# Minibinder variants against a bacterial microcompartment domain-containing protein

The target is a bacterial microcompartment domain-containing protein from the Terrabacteria group.

Target sequence: MSDTNDKIRIVQETVAGKEITFAHVIGGPAPIIYQKLGLNPAIDYGAAAIGIMNMTPPESAVIAADIAVKSGDVYLGFADRFTGTVIITGELADVTSALTEIVNYFRDELGYVVCRITKR

Starting binder sequence: SIEEAIEKIAEEIEHMNIEELRKYFREAIDFLKDNIGELDEEEEELILFKIIFVTKRIKELQEEEEDQ

Predicted complex (target, then binder):
């Protein structure tokens, strides 16, 4: 009985060390946000969506950025291996699809605990 | 206006040192997690801007240090 509980806790601790903590899409952010962030100036700031994702361990942001770039349909705003933050921009559907690809890969191939993508 | 709020947030962040930025980042992340689903559109946009801009600023300062 105690041994079974210990095995379950050990598995949970291993999985819980790797996680996407949030993923969110802003469908129509105010143009000043793009200007202040220095994001892709070729996109109409009033129409482009922003995807933001945070994850742990923070160096995982590098893998997420690679997936986003390889999708080919979004602009990588930046990825930061110290905070675990990734920012992408593009059309709403493309941003959503790129974040979905990241979530699926981290869950299915890397075994991360993942979350739902929220949207506004 | 949201533009005025964004400018004020950006100005505050630009004057922070690395320790202040890390604290601000943690506070912003905690605020979003504690209030997710309860923020109106403007409030959410401002907190997300804070998180993104602080992260960008931290990266800039760390890259400047590495280039020295």
């Amino acid at each position: 009985m105690s041994d079974t509980n210990d095995k379950i806790r050990i598995v949970q601790e291993t999985v819980a060390g790797k996680e996407i903590t949030f993923a969110h899409v802003i469908g129509g952010p105010a143009p000043i946000i793009y200007q202040k962030l220095g994001l892709n100036p070729a996109i109409d700031y009033g129409a482009a969506a922003i995807g933001i994702m945070n994850m742990t361990p923070p160096e995982s942001a590098v893998i997420a950025a690679d997936i986003a770039v390889k999708s080919g349909d979004v602009y990588l705003g930046f990825a930061d291996r110290f905070t675990g933050t990734v920012i992408i921009t593009g059309e709403l559907a493309d941003v959503t699809s790129a974040l979905t690809e990241i979530v699926n890969y981290f869950r299915d191939e890397l075994g991360y605990v993942v979350c739902r993508i929220t949207k506004r | 206006s949201i533009e005025e709020a964004i400018e004020k947030i950006a100005e505050e962040i630009e004057h922070m040192n690395i320790e202040e930025l890390r604290k601000y980042f943690r506070e912003a992340i905690d605020f979003l997690k504690d209030n997710i689903g309860e923020l109106d559109e403007e409030e959410e946009e401002l907190i997300l801007f804070k998180i993104i801009f602080v992260t960008k600023r931290i990266k800039e300062l760390q890259e400047e240090e590495e280039d020295q």

Every structure and binding outcome here is computed, not measured.

## 1. Ile6→Leu + Glu45→Asp

Binder Ile6, in helix 1, touches target Ile32 and Ile33. Glu45, in the binder's helix 3, touches target Ile33 and hydrogen-bonds to the target's Ala30 backbone. In the model, the swaps make the binder stickier, and both are kept. The contacts persist, and Asp45 adds a salt bridge to target Arg120, suggesting that the shorter acid is well placed.

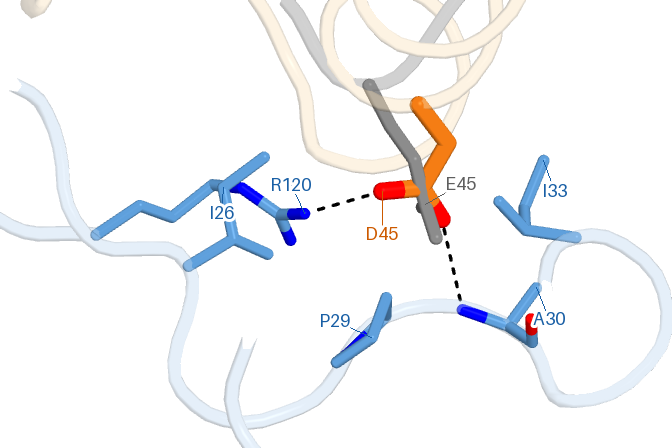
Glu45→Asp near target Ala30, Ile33 and Arg120, with the old side chain gray, the new one orange and target residues blue. In every panel, a dashed line is a polar contact in that particular model; the text counts only contacts that most of the models share.

## 2. Ile36→Val + Glu44→Leu + Glu66→Ala

Binder loop residue Ile36 touches target His24 and Thr118. In helix 3, binder Glu44 hydrogen-bonds to target His24 and pairs with Arg120, while binder Glu66 pairs with target Arg81. The swaps are expected to weaken binding. Val36 only grazes its partners, Leu44 merely rests against target Arg120, and Ala66 loses contact. Lost salt bridges and looser packing could both contribute.

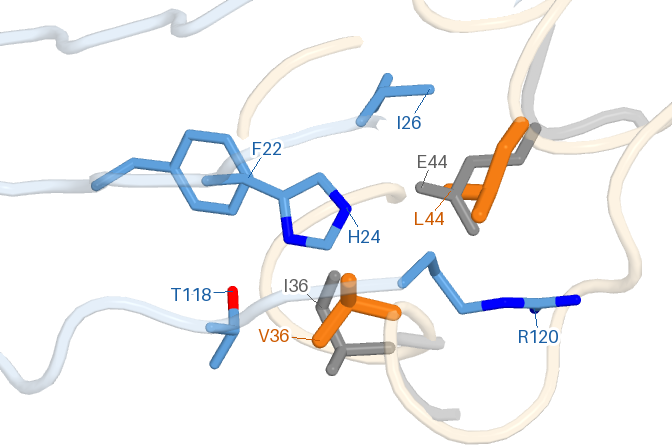
Glu44→Leu + Ile36→Val near target His24, Thr118 and Arg120.

## 3. Glu44→Gln + Ile58→Ala + Lys59→Arg

Binder Glu44 engages target His24 and Arg120; further along helix 3, binder Ile58 and Lys59 touch target Thr83 and Phe78, respectively. By prediction, the swaps probably impair binding. Gln44 keeps the hydrogen bond and Arg59 keeps its contact, so the likelier costs are the missing charge at 44 and Ala58 falling out of reach.

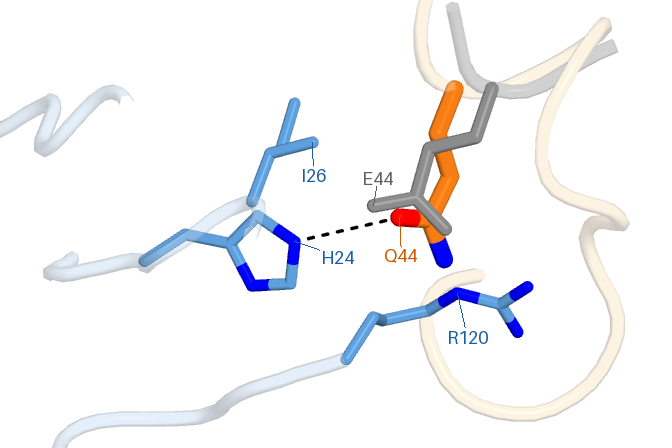
Glu44→Gln near target His24, Ile26 and Arg120.

## 4. Glu44→His + Asp45→Glu

Binder Glu44 and Asp45 both form salt bridges with target Arg120. Scoring the swaps suggests essentially unchanged binding, and the best design so far stands. Both bridges disappear, but His44 still hydrogen-bonds to target His24 and also touches Ile26. New backbone hydrogen bonds between the binder's loop and target Arg120 may compensate.

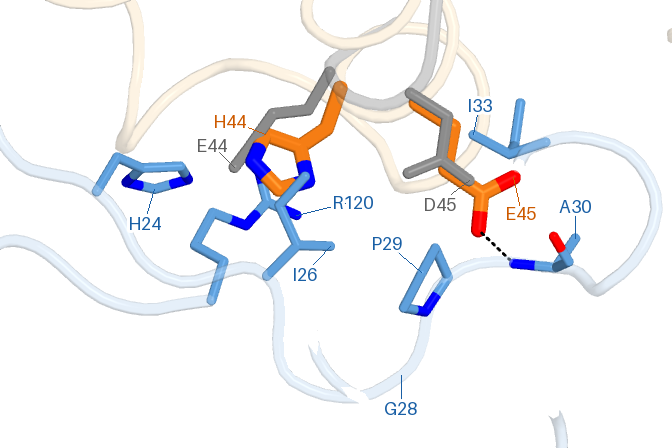
Glu44→His + Asp45→Glu near target His24, Ala30 and Arg120.

## 5. Glu44→Leu + Asp45→Val

The same binder acids also hydrogen-bond to target His24 and the Ala30 backbone. The swaps render the modelled binder less sticky. Leu44 only leans on target Arg120, and Val45 makes no lasting contact. Hydrocarbon side chains supply neither charge nor hydrogen bonds, which likely explains the loss.

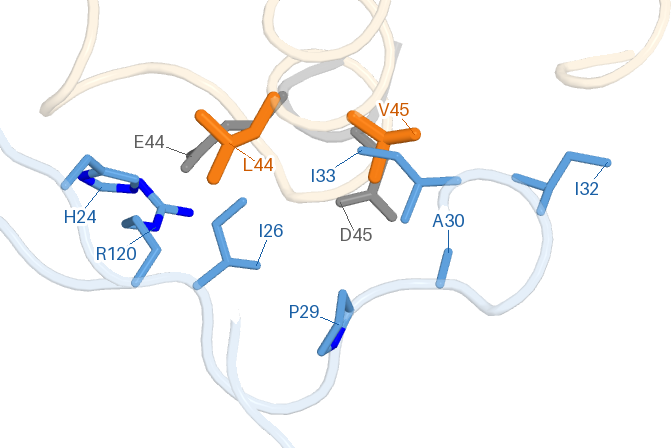
Glu44→Leu + Asp45→Val near target His24, Ala30 and Arg120.

## 6. Glu44→Leu + Ile51→Arg

Binder Glu44 holds target His24 and Arg120, and binder Ile51, in helix 3, touches target Ile52 on a strand. The swaps are expected to weaken binding greatly. No reliable bound arrangement emerges. Since Leu44 still allows one in trials 2 and 5, the likelier disruption is a long, charged arginine facing a hydrophobic residue.

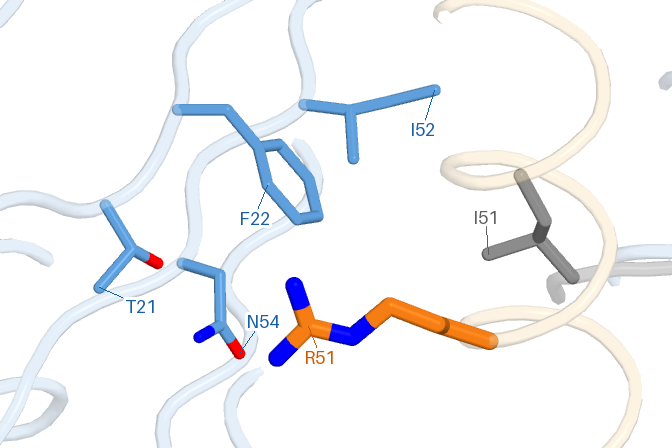
Ile51→Arg near target Phe22, Ile52 and Asn54.

## 7. Ile52→Gln + Ile58→Gln

Binder Ile52, in helix 3, sits against target Leu37, Leu39 and Ile87, while binder Ile58 touches target Thr83. The prediction is that these swaps probably impair binding. The binder cannot be placed with confidence, so its contacts are unknown. An amide at 52 would plausibly lack hydrogen-bond partners in that greasy patch.

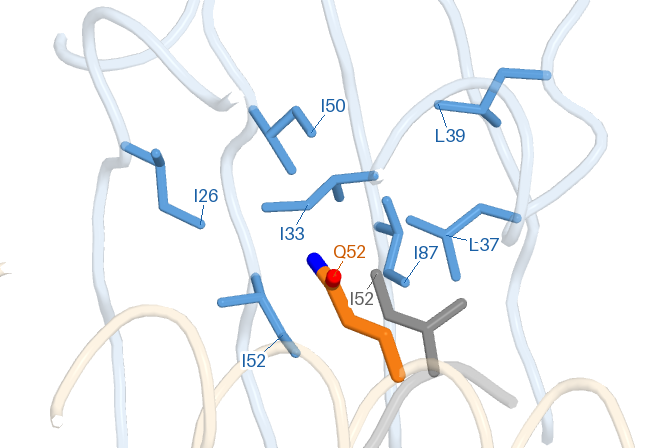
Ile52→Gln near target Leu37, Leu39 and Ile87.

## 8. Leu32→Trp + Leu48→Trp + Phe49→Gln

Binder Leu32, in helix 2, touches target Phe22. In helix 3, binder Leu48 meets target Ile26, Ile50 and Ile52, and binder Phe49 meets target Lys36 and Leu37. Scoring suggests poorer binding. Trp48 spreads across the target's strands and hydrogen-bonds to His24, but Trp32 leaves target Phe22 and Gln49 moves to target Ile33. The added bulk may disturb the fit.

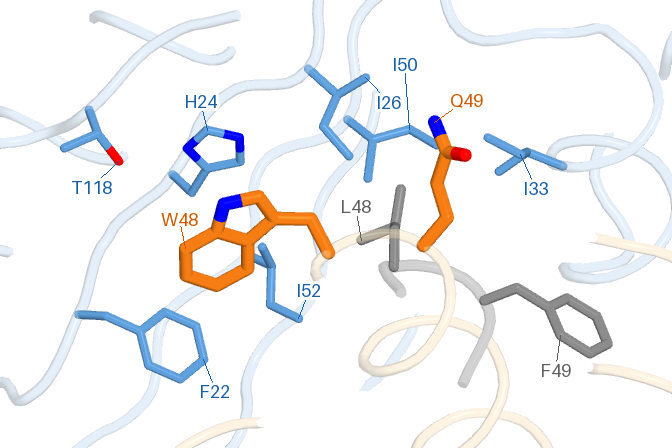
Leu48→Trp + Phe49→Gln near target His24, Ile26 and Ile33.

## 9. Asp45→Thr + Phe53→Ile

Binder Asp45 engages target Ala30, Ile33 and Arg120, and binder Phe53, in helix 3, touches target Leu37. In the model, the swaps leave the binder less sticky. Thr45 retains only target Ile33, and Ile53 loses contact. These short, branched side chains seem unable to reach the former partners, and threonine also lacks the charge.

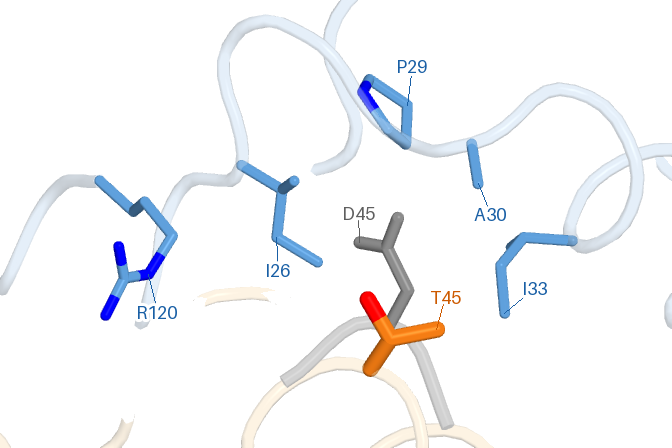
Asp45→Thr near target Ala30, Ile33 and Arg120.

## 10. Glu44→Ile + Phe49→Leu

Binder Glu44 engages target His24 and Arg120, while binder Phe49 lies against Lys36 and Leu37 on a target helix. The swaps are expected to weaken binding. Ile44 touches target Ile26 and Arg120 without polar bonds, and Leu49 shifts to target Ile33. Either change could be responsible.

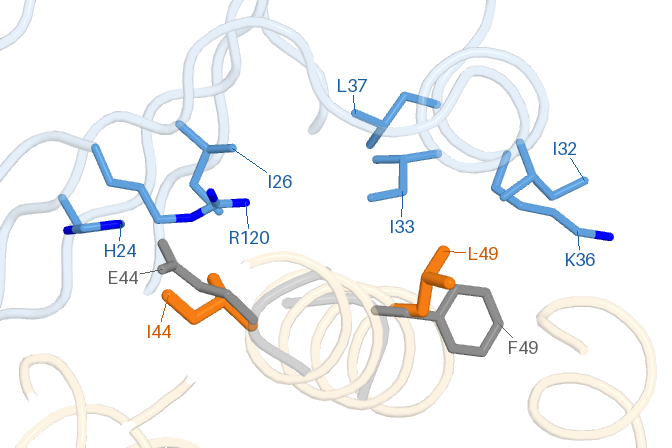
Glu44→Ile + Phe49→Leu near target His24, Ile33, Leu37 and Arg120.

## 11. Ile2→Met + Arg26→Gln + Thr55→Ala

Binder Ile2, in helix 1, touches target Ile32, and binder Arg26, in helix 2, has no stable partner. Binder Thr55, in helix 3, meets target Phe78, Asp80, Thr83 and Thr85. By prediction, the swaps probably improve binding greatly, and all are carried forward.

Met2 keeps its contact, Gln26 hydrogen-bonds to target Asn54, and Ala55 touches only target Phe78. Binder Arg22 now reaches target Phe82 and Thr83. The smaller alanine may let the helices settle closer, though no swap is tested alone.

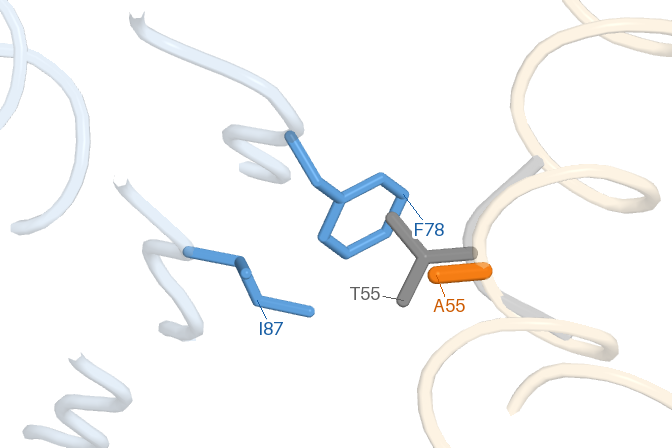
Thr55→Ala near target Phe78 and Ile87, with the old binder overlaid on the new pose.

## 12. Glu7→Asp + Gln62→Glu + Asp67→Asn

Binder Gln62, late in helix 3, hydrogen-bonds to target Asp80; binder Glu7 and Asp67 now have no steady partners. Scoring the swaps suggests poorer binding. Asp7 gains a salt bridge to target Lys36 and Asn67 stays free, but Glu62 trades its hydrogen bond for contact with target Phe82. Repulsion from target Asp80 is a plausible cause.

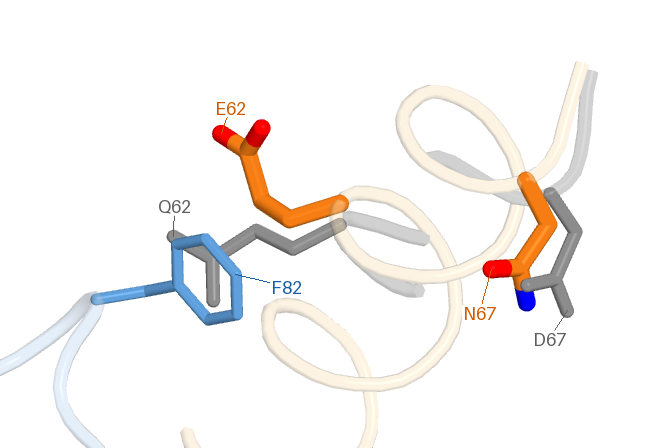
Gln62→Glu + Asp67→Asn with target Phe82, the old binder overlaid on the new pose.

## 13. Glu44→Pro + Phe49→Tyr + Ile51→Ala

Binder Glu44 holds target His24 and Arg120, binder Phe49 now touches target Ile32, Ile33 and Lys36, and binder Ile51 grazes target Ile52 and Ile87. The swaps render the modelled binder far less sticky. The pose shifts, Pro44 and Ala51 lose contact, and Tyr49 meets target Ile26, Ile33 and Leu37. Proline removes the polar anchor and may distort helix 3.

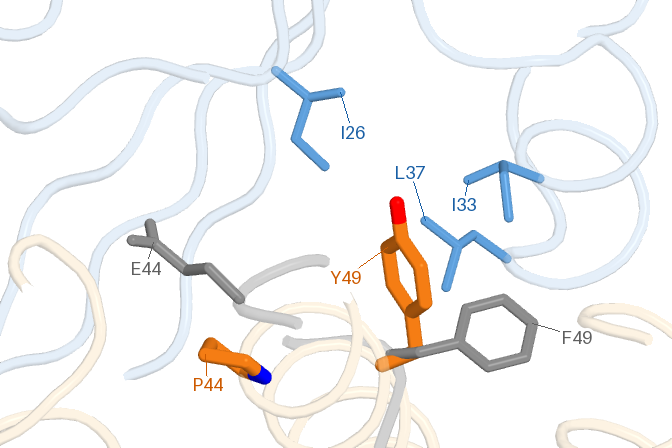
Phe49→Tyr + Glu44→Pro near target Ile26, Ile33 and Leu37, with the old binder overlaid on the new pose.

## 14. Phe49→Met + Phe53→Gln

Binder Phe49 touches target Ile32, Ile33 and Lys36, and binder Phe53 touches target Leu37. The swaps are expected to improve binding, and both join the best design so far. Met49 and Gln53 each rest against target Leu37. Flexible, unbranched side chains may fit this helix better than rings, although the contacts alone do not explain the gain.

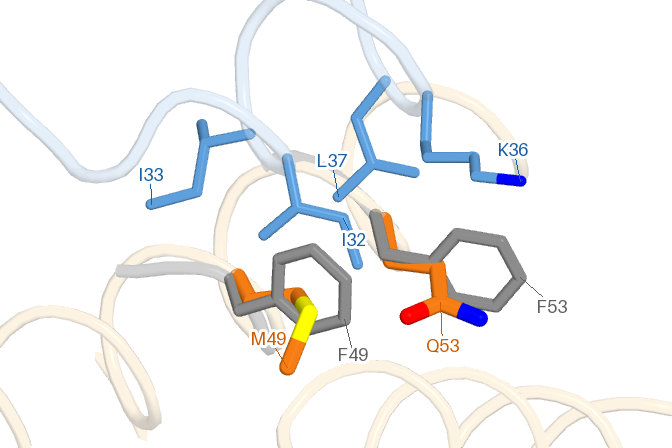
Phe49→Met + Phe53→Gln near target Ile33, Lys36 and Leu37.

## 15. Met16→Leu + Met49→Phe

Binder Met16 lies in a loop without steady target contact, while binder Met49 touches target Leu37. According to the prediction, the swaps probably impair binding severely. Leu16 stays off the interface, Phe49 turns to target Lys36, and the pose shifts. This fits a preference for methionine at 49, but Leu16 could also disturb the binder's own packing.

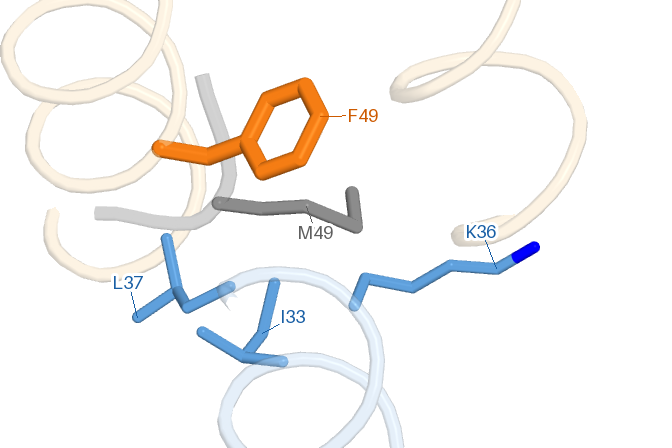
Met49→Phe near target Ile33, Lys36 and Leu37.

## 16. Leu6→Val + Ile52→Leu + Glu66→Ala

Binder Leu6 now touches target Lys36, binder Ile52 touches target Leu37 and Leu39, and binder Glu66 is unpaired. Scoring suggests poorer binding. Val6 hardly reaches its partner, Leu52 adds target Ile87, and Ala66 remains free. Valine's shorter reach and weaker helix preference may matter, but the cause is unresolved.

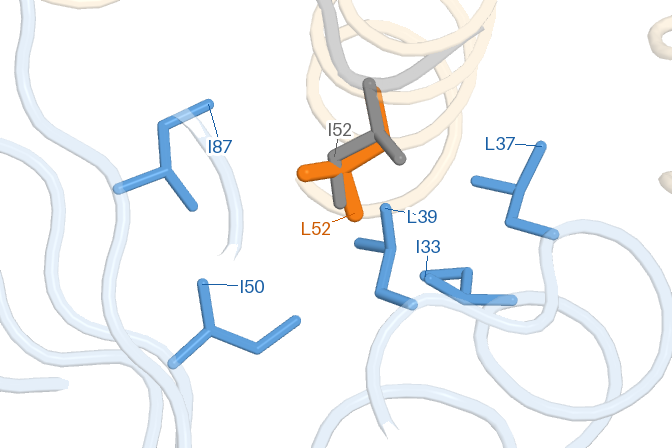
Ile52→Leu near target Leu37, Leu39 and Ile87.

## 17. Glu7→Asp + Ile36→Glu

Binder Glu7 has no lasting contact, whereas binder Ile36 nestles against target Phe22, His24 and Thr118. In the model, the swaps make the binder much less sticky. Asp7 is unengaged, Glu36 only brushes target Thr118, and binder Gln62 loses its bond to target Asp80. A carboxylate seems a poor replacement for hydrophobic packing against these rings.

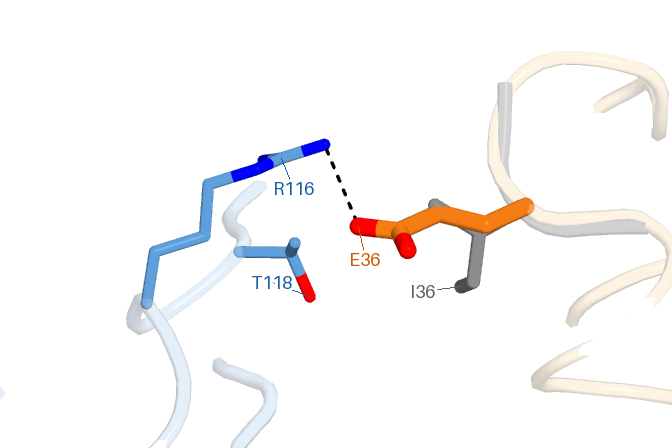
Ile36→Glu near target Arg116 and Thr118, with the old binder overlaid on the new pose.

## 18. Met16→Leu + Ile36→Glu

Binder Met16 has no steady target partner, and binder Ile36 covers target Phe22, His24 and Thr118. The swaps are expected to weaken binding greatly. Leu16 remains unengaged, Glu36 skims target Arg116 and Thr118, and binder Gln62 again loses its hydrogen bond. The resemblance to trial 17 points to Glu36, though Leu16 may contribute.

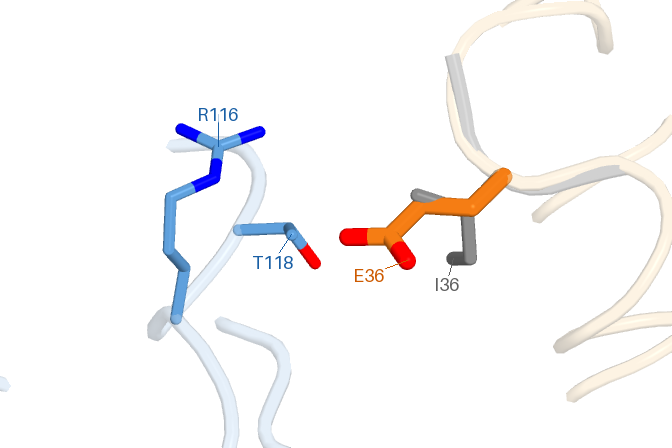
Ile36→Glu beside target Arg116 and Thr118, with the old binder superposed on the new pose.

## The final design and the target's preferences

The best design overall comes from trial 14 and carries the swaps of trials 1, 11 and 14. It has a confidently modelled interface and is predicted to bind far better than the start.

Final binder sequence: SMEEALEKIAEEIEHMNIEELRKYFQEAIDFLKDNIGELDEEEEDLILMKIIQVAKRIKELQEEEEDQ

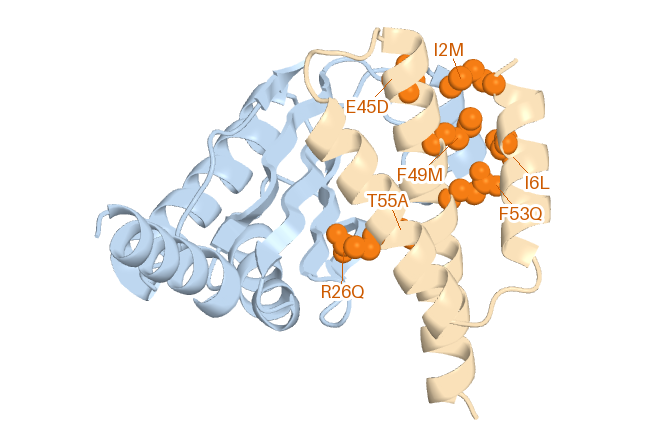
The final complex, with the target pale blue, the binder pale orange and side chains that differ from the start as orange spheres.

The predictions favor a hydrophobic center, with binder Leu32 and Ile36 on target Phe22, binder Leu48 on target Ile26 and Ile33, and binder Ile52 on target Leu37 and Leu39. They also favor flexible binder Met49 and Gln53 beside target Leu37, and a small Ala55 against target Phe78, although these arrive with other swaps.

At the edges, the predictions favor polar partners: binder Glu44 for target His24 and Arg120, binder Asp45 for target Arg120 and the Ala30 backbone, and a neutral amide at binder 62 for target Asp80. Histidine at 44 is tolerated alongside Glu45.

Judging from combined swaps, the binder changes to avoid are charge at 36 or 51, a polar residue at 52, aliphatic residues or proline at 44, short branched residues at 45, and a return to an aromatic ring at 49.